The starting design is a 64-residue minibinder that lays two helices against a DUF3783 domain-containing protein from Eubacteriales. All structures and binding changes described here are computed, not measured.

Target: MKETILLYNLDSAAIRNKIKFLCIQGGIHIRVVEKNQYDVPIGTLAFGKKEDMELYLRSESSEEKPSFNDPMLVFAGFTGQKLDQFLNAMRKQKIPKINLKAMLTEHNVKWDSMTLHDELAREHEAMNKK

Starting design: DEEIIDEFFEFLRNFSKAFSAMLKRSGGGVDEEYLELLLEILVEYFKYFSEKFEEEFRRRRRRR

Co-folded model of the target and the binder:
Amino acid sequence: MKETILLYNLDSAAIRNKIKFLCIQGGIHIRVVEKNQYDVPIGTLAFGKKEDMELYLRSESSEEKPSFNDPMLVFAGFTGQKLDQFLNAMRKQKIPKINLKAMLTEHNVKWDSMTLHDELAREHEAMNKK
Amino acid sequence: DEEIIDEFFEFLRNFSKAFSAMLKRSGGGVDEEYLELLLEILVEYFKYFSEKFEEEFRRRRRRR
């Protein structure tokens, strides 16, 4: 299983590149998800071929697509231990906490990014109200 | 001025570390996907640094 990270909405090039460097150092694949890809199933985003993604983008409609601006990370093919190691490495590099994080699972593999974001945002707000 | 230079050297250290790790893992071969990623990072940082240098140049002209 190829360990892969989907990266959403990190406007700071410095922070984005720190994450990319950690991925390269660890042999982890990283893909930046663009807003016009938010309706593609997250499993396809994580493991689909780049040429397939290009064809998908060419067929995009002229209608505006819903999106979000919150930073978000999706971890595909990770064990819990590998995830903990990566999150610790992010802290050592002084990367600010990213609140919306999820692992790719059998339950969410066919969700799109909008669906995942709405679920994670609800969960994050519920945790903060405790 | 010194903050920009420190930022640039931090980038160089991180880039070198990532590039070395990629080569070590590949046994000296080049993984095309990681190479493309490193080149994208390099281009992005040169654009970033170029903008920072231009802003500093304009500020120094105003101080004269």

The binder's first helix covers target Phe21, Ile24 and Gln25. Its second runs along the same target helix and reaches the adjoining loop and strand, from Gly27 to Ile30. Salt bridges to target Arg16, Lys18 and Lys50 flank this patch.

## Round 1: Y48E

Binder Tyr48, in the second helix, has no lasting target contact. Y48E is predicted to make the binder superior to the starting design, and this becomes the working design. The glutamate grazes target Ala13 and Ala14, while binder Tyr45 leaves target Asn17. These contacts do not explain the gain.

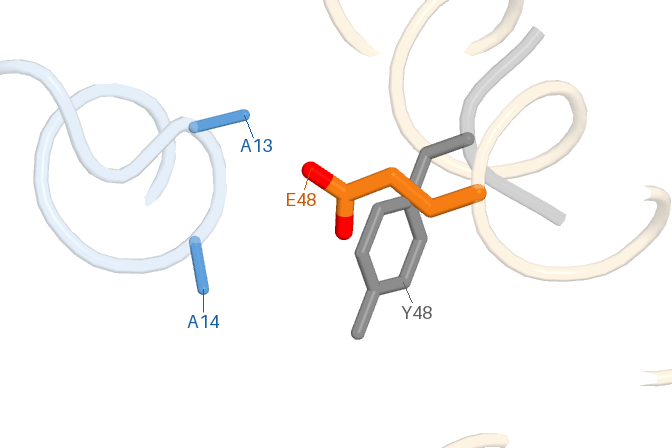
Y48E beside target Ala13 and Ala14, with the old side chain gray, the new one orange and target residues blue. These views use one predicted model apiece and draw its polar contacts as dashes; only those that persist from model to model count as bonds in the text.

## Round 2: F15R

Binder Phe15, in the first helix, rests against target Phe21. F15R is expected to weaken binding greatly and is dropped. No reliable pose emerges, probably because a charged side chain suits this aromatic contact poorly.

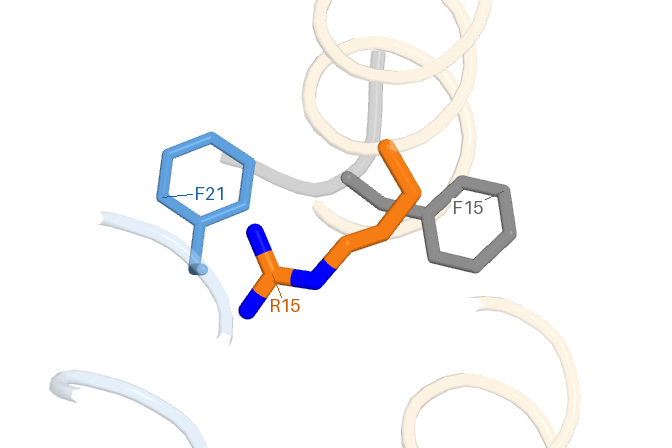
F15R beside target Phe21.

## Round 3: E40R

Binder Glu40, in the second helix, has no steady target partner. The binder bearing E40R underperforms the working design in the prediction and is discarded. Arginine finds no partner either, though binder Glu10 regains a salt bridge to target Lys18. Repulsion from nearby target Lys20 is a possible cause.

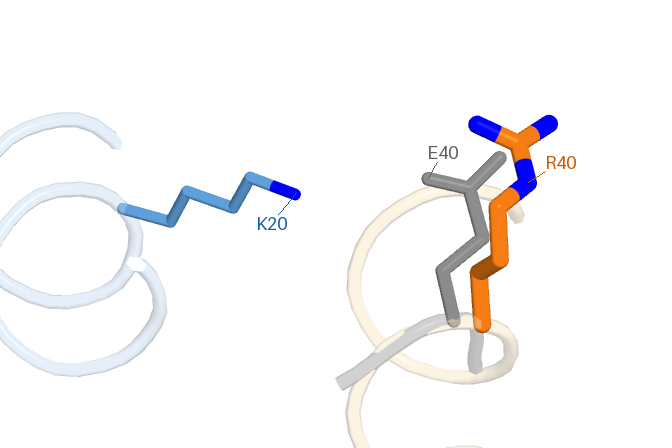
E40R near target Lys20.

## Round 4: R25Y/Y34F/I41E/E48D

Binder Arg25 and Tyr34 hydrogen-bond to the target backbone, Ile41 lies against target Asn17, Lys20 and Phe21, and binder Glu48 grazes target Ala13 and Ala14. Once R25Y/Y34F/I41E/E48D is in the sequence, predicted affinity is far lower, so the set is dropped. The pose is uncertain. Lost hydrogen bonds or a charge in the hydrophobic patch could be responsible.

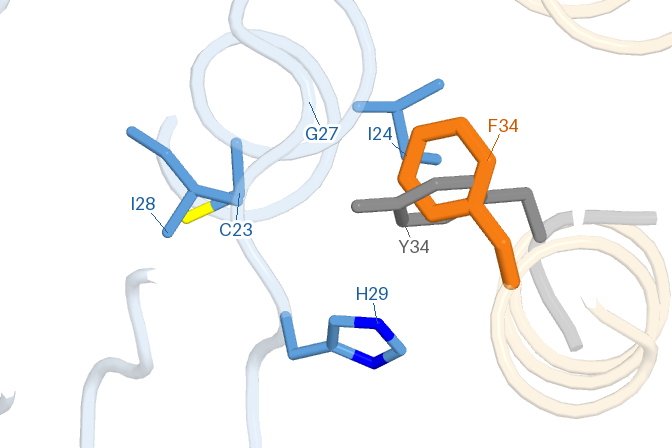
Y34F beside target Ile24, Gly27 and Ile28.

## Round 5: N14L/A18S

Binder Asn14 and Ala18 both touch target Phe21, and the alanine also meets target Ile24. N14L/A18S leaves modelled binding on par with the working design and is not kept. Both positions retain their packing, and serine adds a hydrogen bond to target Gln25 without evident benefit.

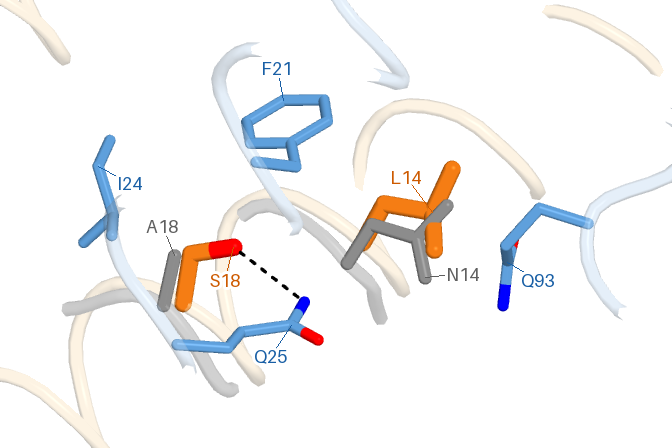
N14L/A18S with target Phe21, Ile24 and Gln25.

## Round 6: E33Q

Binder Glu33, early in the second helix, hydrogen-bonds to target His29. E33Q is expected to leave binding about unchanged, and glutamate stays. Glutamine only brushes the histidine, suggesting that this bond contributes little.

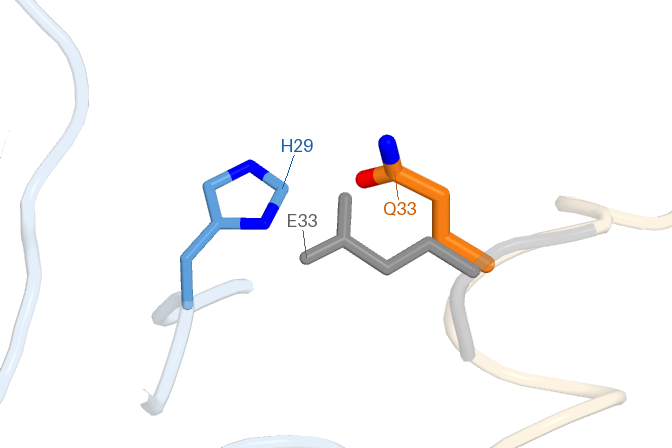
E33Q beside target His29.

## Round 7: L37R

Binder Leu37 sits against target Lys20 and Ile24. The binder bearing L37R is predicted to fall far short of the working design and is discarded. It cannot be placed reliably, likely because arginine brings positive charge onto a hydrophobic surface beside a lysine.

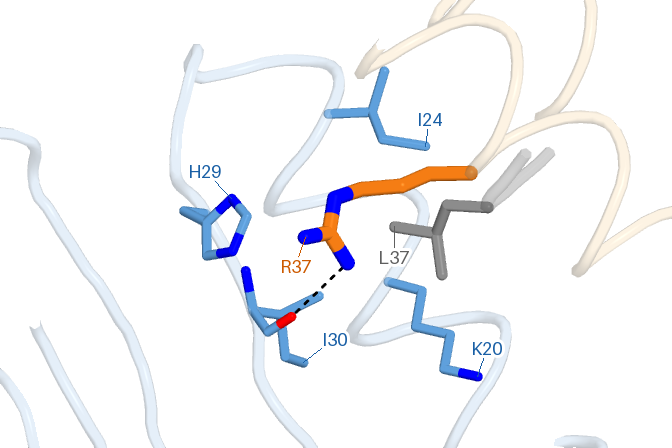
L37R with target Lys20, Ile24, His29 and Ile30.

## Round 8: F15L/A18Y/L37I/I41Q

Binder Phe15, Ala18, Leu37 and Ile41 together cover target Asn17, Lys20, Phe21 and Ile24. With F15L/A18Y/L37I/I41Q in place, computed affinity is much lower, and the working design stands. No dependable pose remains. Crowding by tyrosine or the polarity of glutamine may disrupt the core, but the effects cannot be separated.

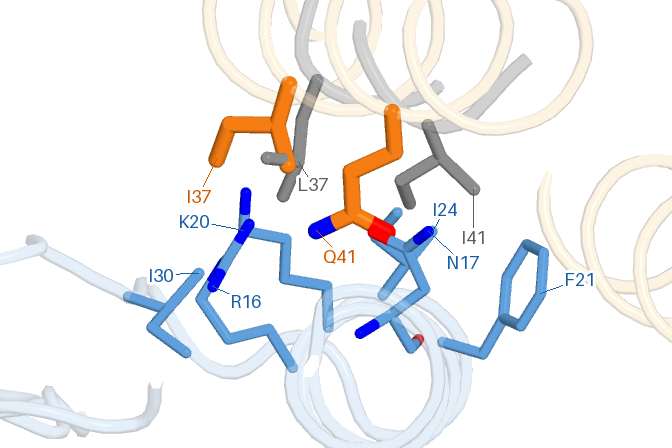
L37I/I41Q laid onto the earlier pose, near target Asn17, Lys20, Phe21 and Ile24.

## Round 9: N14K

Binder Asn14 leans on target Phe21. N14K makes the binder inferior to the working design in predicted binding and is dropped. Lysine keeps that packing and hydrogen-bonds to target Gln93, but sits close to target Lys18. The repulsion presumably outweighs both this bond and packing gained elsewhere.

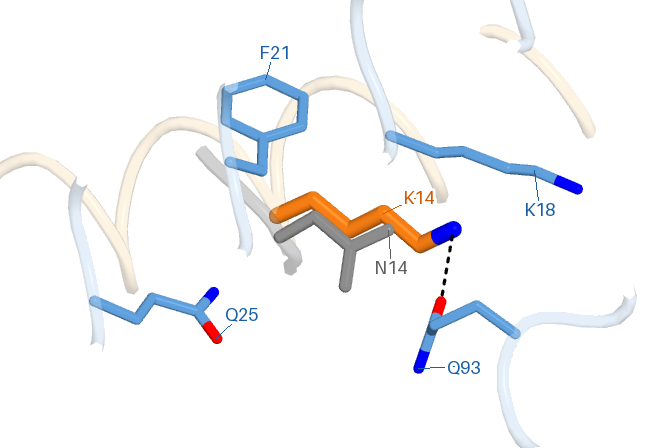
N14K with target Lys18, Phe21 and Gln93.

## Round 10: E10H/A18Y/R25T/E48M

Binder Glu10 and Glu48 only skim the target, whereas Ala18 meets target Phe21 and Ile24, and binder Arg25 bonds to the backbone of target Ile24 and Gln25. E10H/A18Y/R25T/E48M is expected to weaken binding sharply and is set aside. The pose is unresolved. A bulky tyrosine replacing alanine is again a suspect, though not the only one.

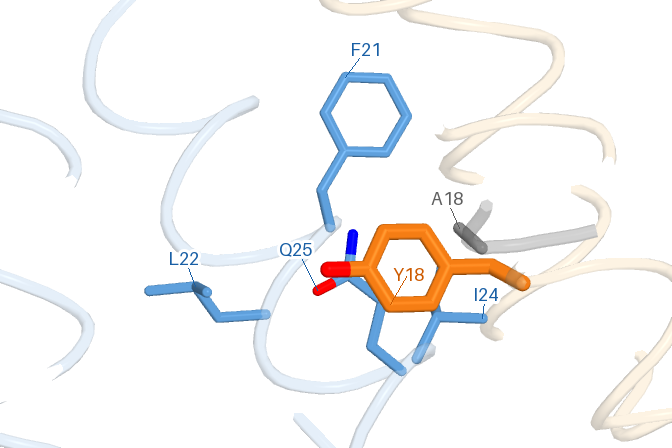
A18Y laid onto the earlier pose, near target Phe21, Ile24 and Gln25.

## Round 11: S26N/F46T

Binder Ser26 and Phe46, one in each helix, make no persistent target contact. The binder bearing S26N/F46T is predicted to outperform the working design and replaces it. Neither new residue engages the target, so the contacts leave the improvement unexplained.

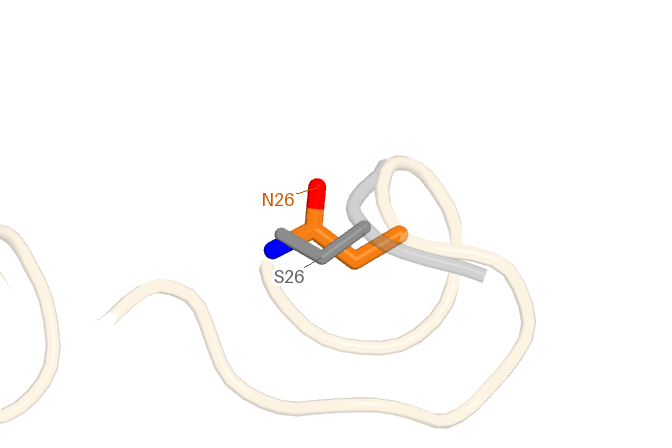
S26N, with no target residue close enough to draw.

## Round 12: A18S/V30P/Y34V

Binder Ala18 touches target Phe21 and Ile24, and Val30, in the binder's loop, has no steady partner. Binder Tyr34 covers target Ile24 and bonds to the backbone of target Gly27 and Ile28. Once A18S/V30P/Y34V is in, predicted affinity is about the same, and the set is not kept.

Valine retains only the Ile24 contact, binder Arg25 loses a backbone bond, and serine again bonds to target Gln25. The tyrosine's hydrogen bonds seem dispensable, unless the other changes compensate.

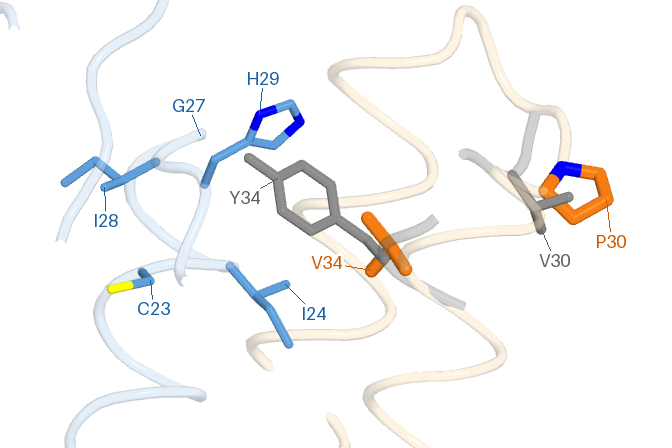
V30P/Y34V near target Ile24, Gly27, Ile28 and His29.

## Round 13: K17E/A18M/Y34P/L38Y

Binder Lys17 touches target Gln25, binder Ala18 and Leu38 meet target Phe21 and Ile24, and binder Tyr34 holds the target loop. K17E/A18M/Y34P/L38Y makes modelled binding far inferior to that of the working design, which stays. No convincing pose appears. Proline may distort the second helix, and methionine may crowd the core.

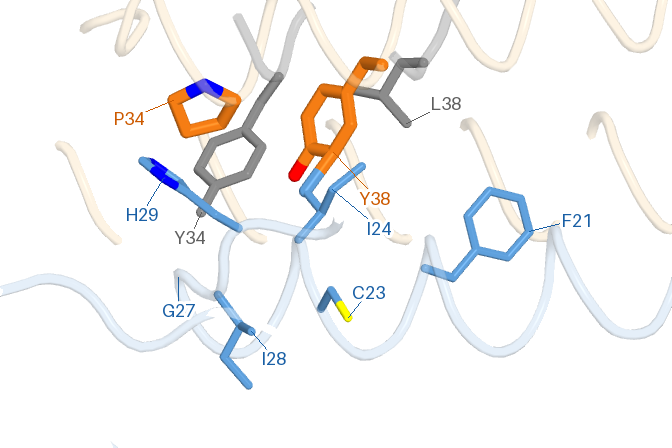
Y34P/L38Y near target Phe21, Ile24 and Gly27.

## Round 14: A18G/E33K/I41V/E44K

Binder Ala18 and Ile41 both touch target Phe21. Binder Glu33 brushes target His29, and binder Glu44 forms a salt bridge with target Arg16. A18G/E33K/I41V/E44K is expected to weaken binding severely and is discarded. The placement is unreliable, plausibly because the core side chains shrink while new lysines face a positively charged surface.

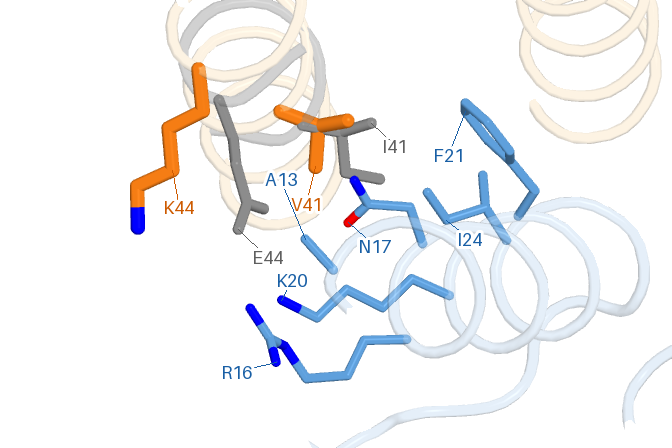
I41V/E44K laid onto the earlier pose, near target Arg16, Asn17, Lys20 and Phe21.

## Round 15: N14L

Binder Asn14 still rests on target Phe21. The binder bearing N14L alone is predicted to perform like the working design and is not adopted. Leucine makes the same contact, so hydrophobicity alone apparently adds little here.

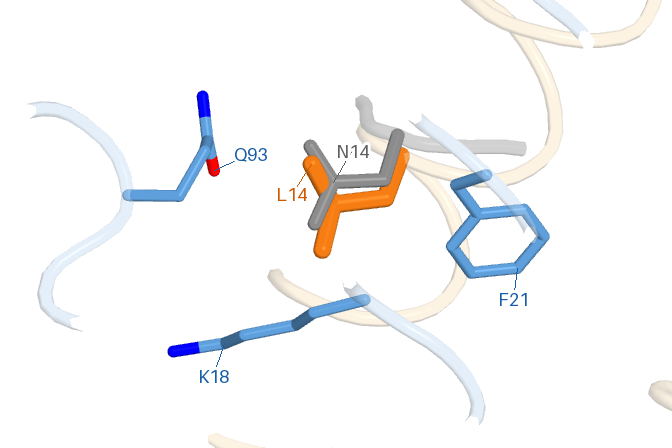
N14L with target Lys18, Phe21 and Gln93.

## Round 16: N14V/K17Q/L37M/L38Y

Binder Asn14 and Lys17 touch target Phe21 and Gln25 respectively, while binder Leu37 and Leu38 together cover target Lys20, Phe21 and Ile24. With N14V/K17Q/L37M/L38Y in the sequence, computed affinity is higher, and this becomes the working design.

The pose shifts. Valine spans target Phe21 and Gln25, glutamine disengages, tyrosine keeps target Ile24, and methionine adds target Cys23 and Ile30 to the old leucine's contacts. Binder Phe15 gains target Ile24 and binder Asp31 bonds to target His29, while binder Phe11, Ala21 and Arg25 lose contacts. Flexible, uncharged methionine may fill the patch better, but no single change can be credited.

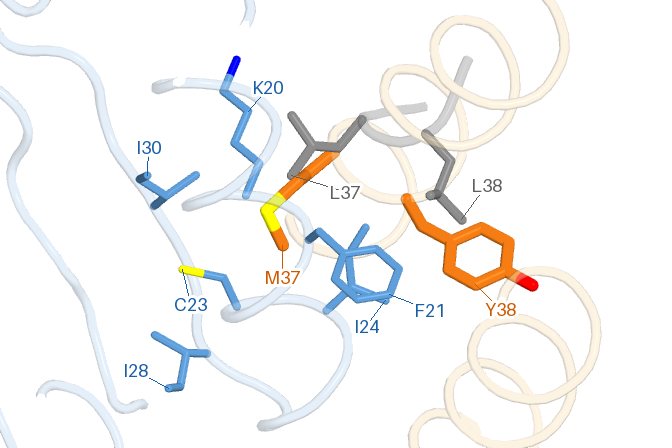
L37M/L38Y with target Lys20, Cys23, Ile24 and Ile30.

## Round 17: R25Y/E33S/Y34F/E36Q

Binder Arg25 now only grazes target Gly27. Binder Glu33 and Glu36 pair with target Arg31 and Lys50 respectively, and binder Tyr34 bonds to the backbone of target Ile24. R25Y/E33S/Y34F/E36Q is expected to weaken binding greatly and is dropped. No trustworthy pose results, perhaps because the salt bridges and the tyrosine's hydrogen bond disappear together.

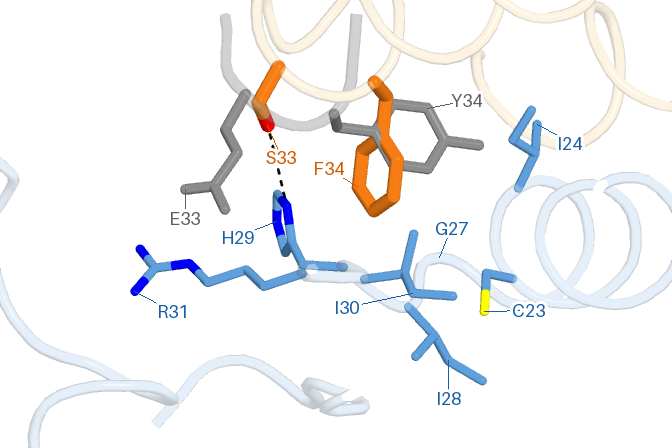
E33S/Y34F near target Ile24, His29 and Arg31.

## Round 18: E10N/E44T/K52R

Binder Glu10 and Lys52 have no steady partners in this pose, and binder Glu44 merely brushes target Asn17. The binder bearing E10N/E44T/K52R is predicted to outperform the working design and is kept. Threonine makes the same faint contact and the others stay unengaged, so the contacts offer no explanation.

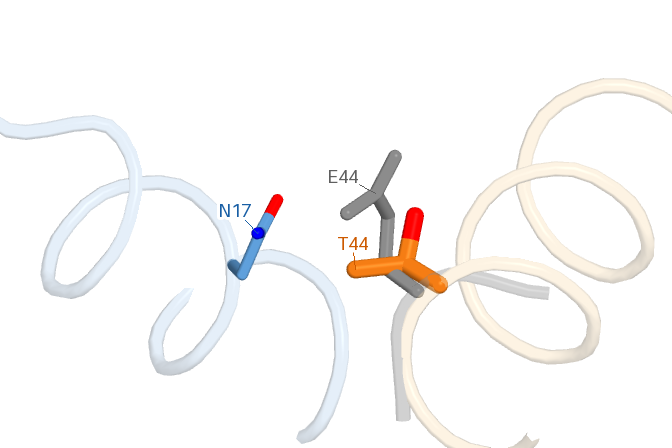
E44T beside target Asn17.

## The final design

The best design overall carries E10N/N14V/K17Q/S26N/L37M/L38Y/E44T/F46T/Y48E/K52R. It is predicted to bind far better than the start, with a confidently modelled interface.

Final design: DEEIIDEFFNFLRVFSQAFSAMLKRNGGGVDEEYLEMYLEILVTYTKEFSERFEEEFRRRRRRR

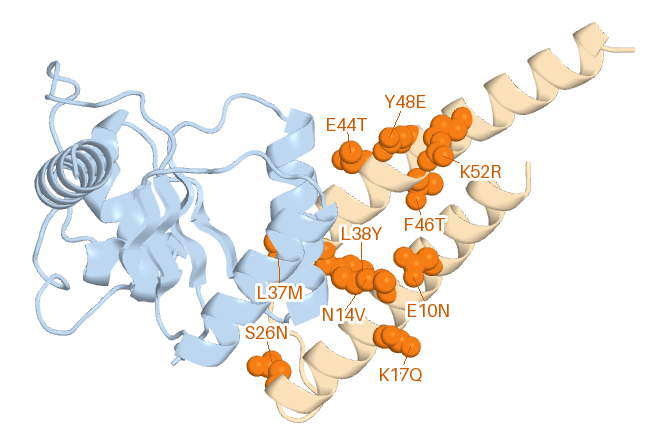
The final complex, with the target pale blue, the binder pale orange and side chains that differ from the start as orange spheres.

## What this target wants

The predictions favor hydrophobic cover over target Phe21 and Ile24, extending to Cys23 and Ile30. On the binder, that means aromatic Phe15, flexible Met37 and aliphatic Ile41, supported by Val14, Tyr34, Tyr38 and Tyr45. Binder position 18 appears to suit alanine or serine, although glycine and larger residues are tried only alongside other changes.

Around this core, the favored design sets binder Asp31, Glu33, Glu36 and Glu40 against target Lys2, Arg31, Lys50 and Lys20 respectively, matching acids to a basic rim. The predictions tentatively disfavor polar residues at binder position 41 and proline at 34. Their clearest warning is against positive charge at binder positions 14 and 40, and above all at 15 and 37.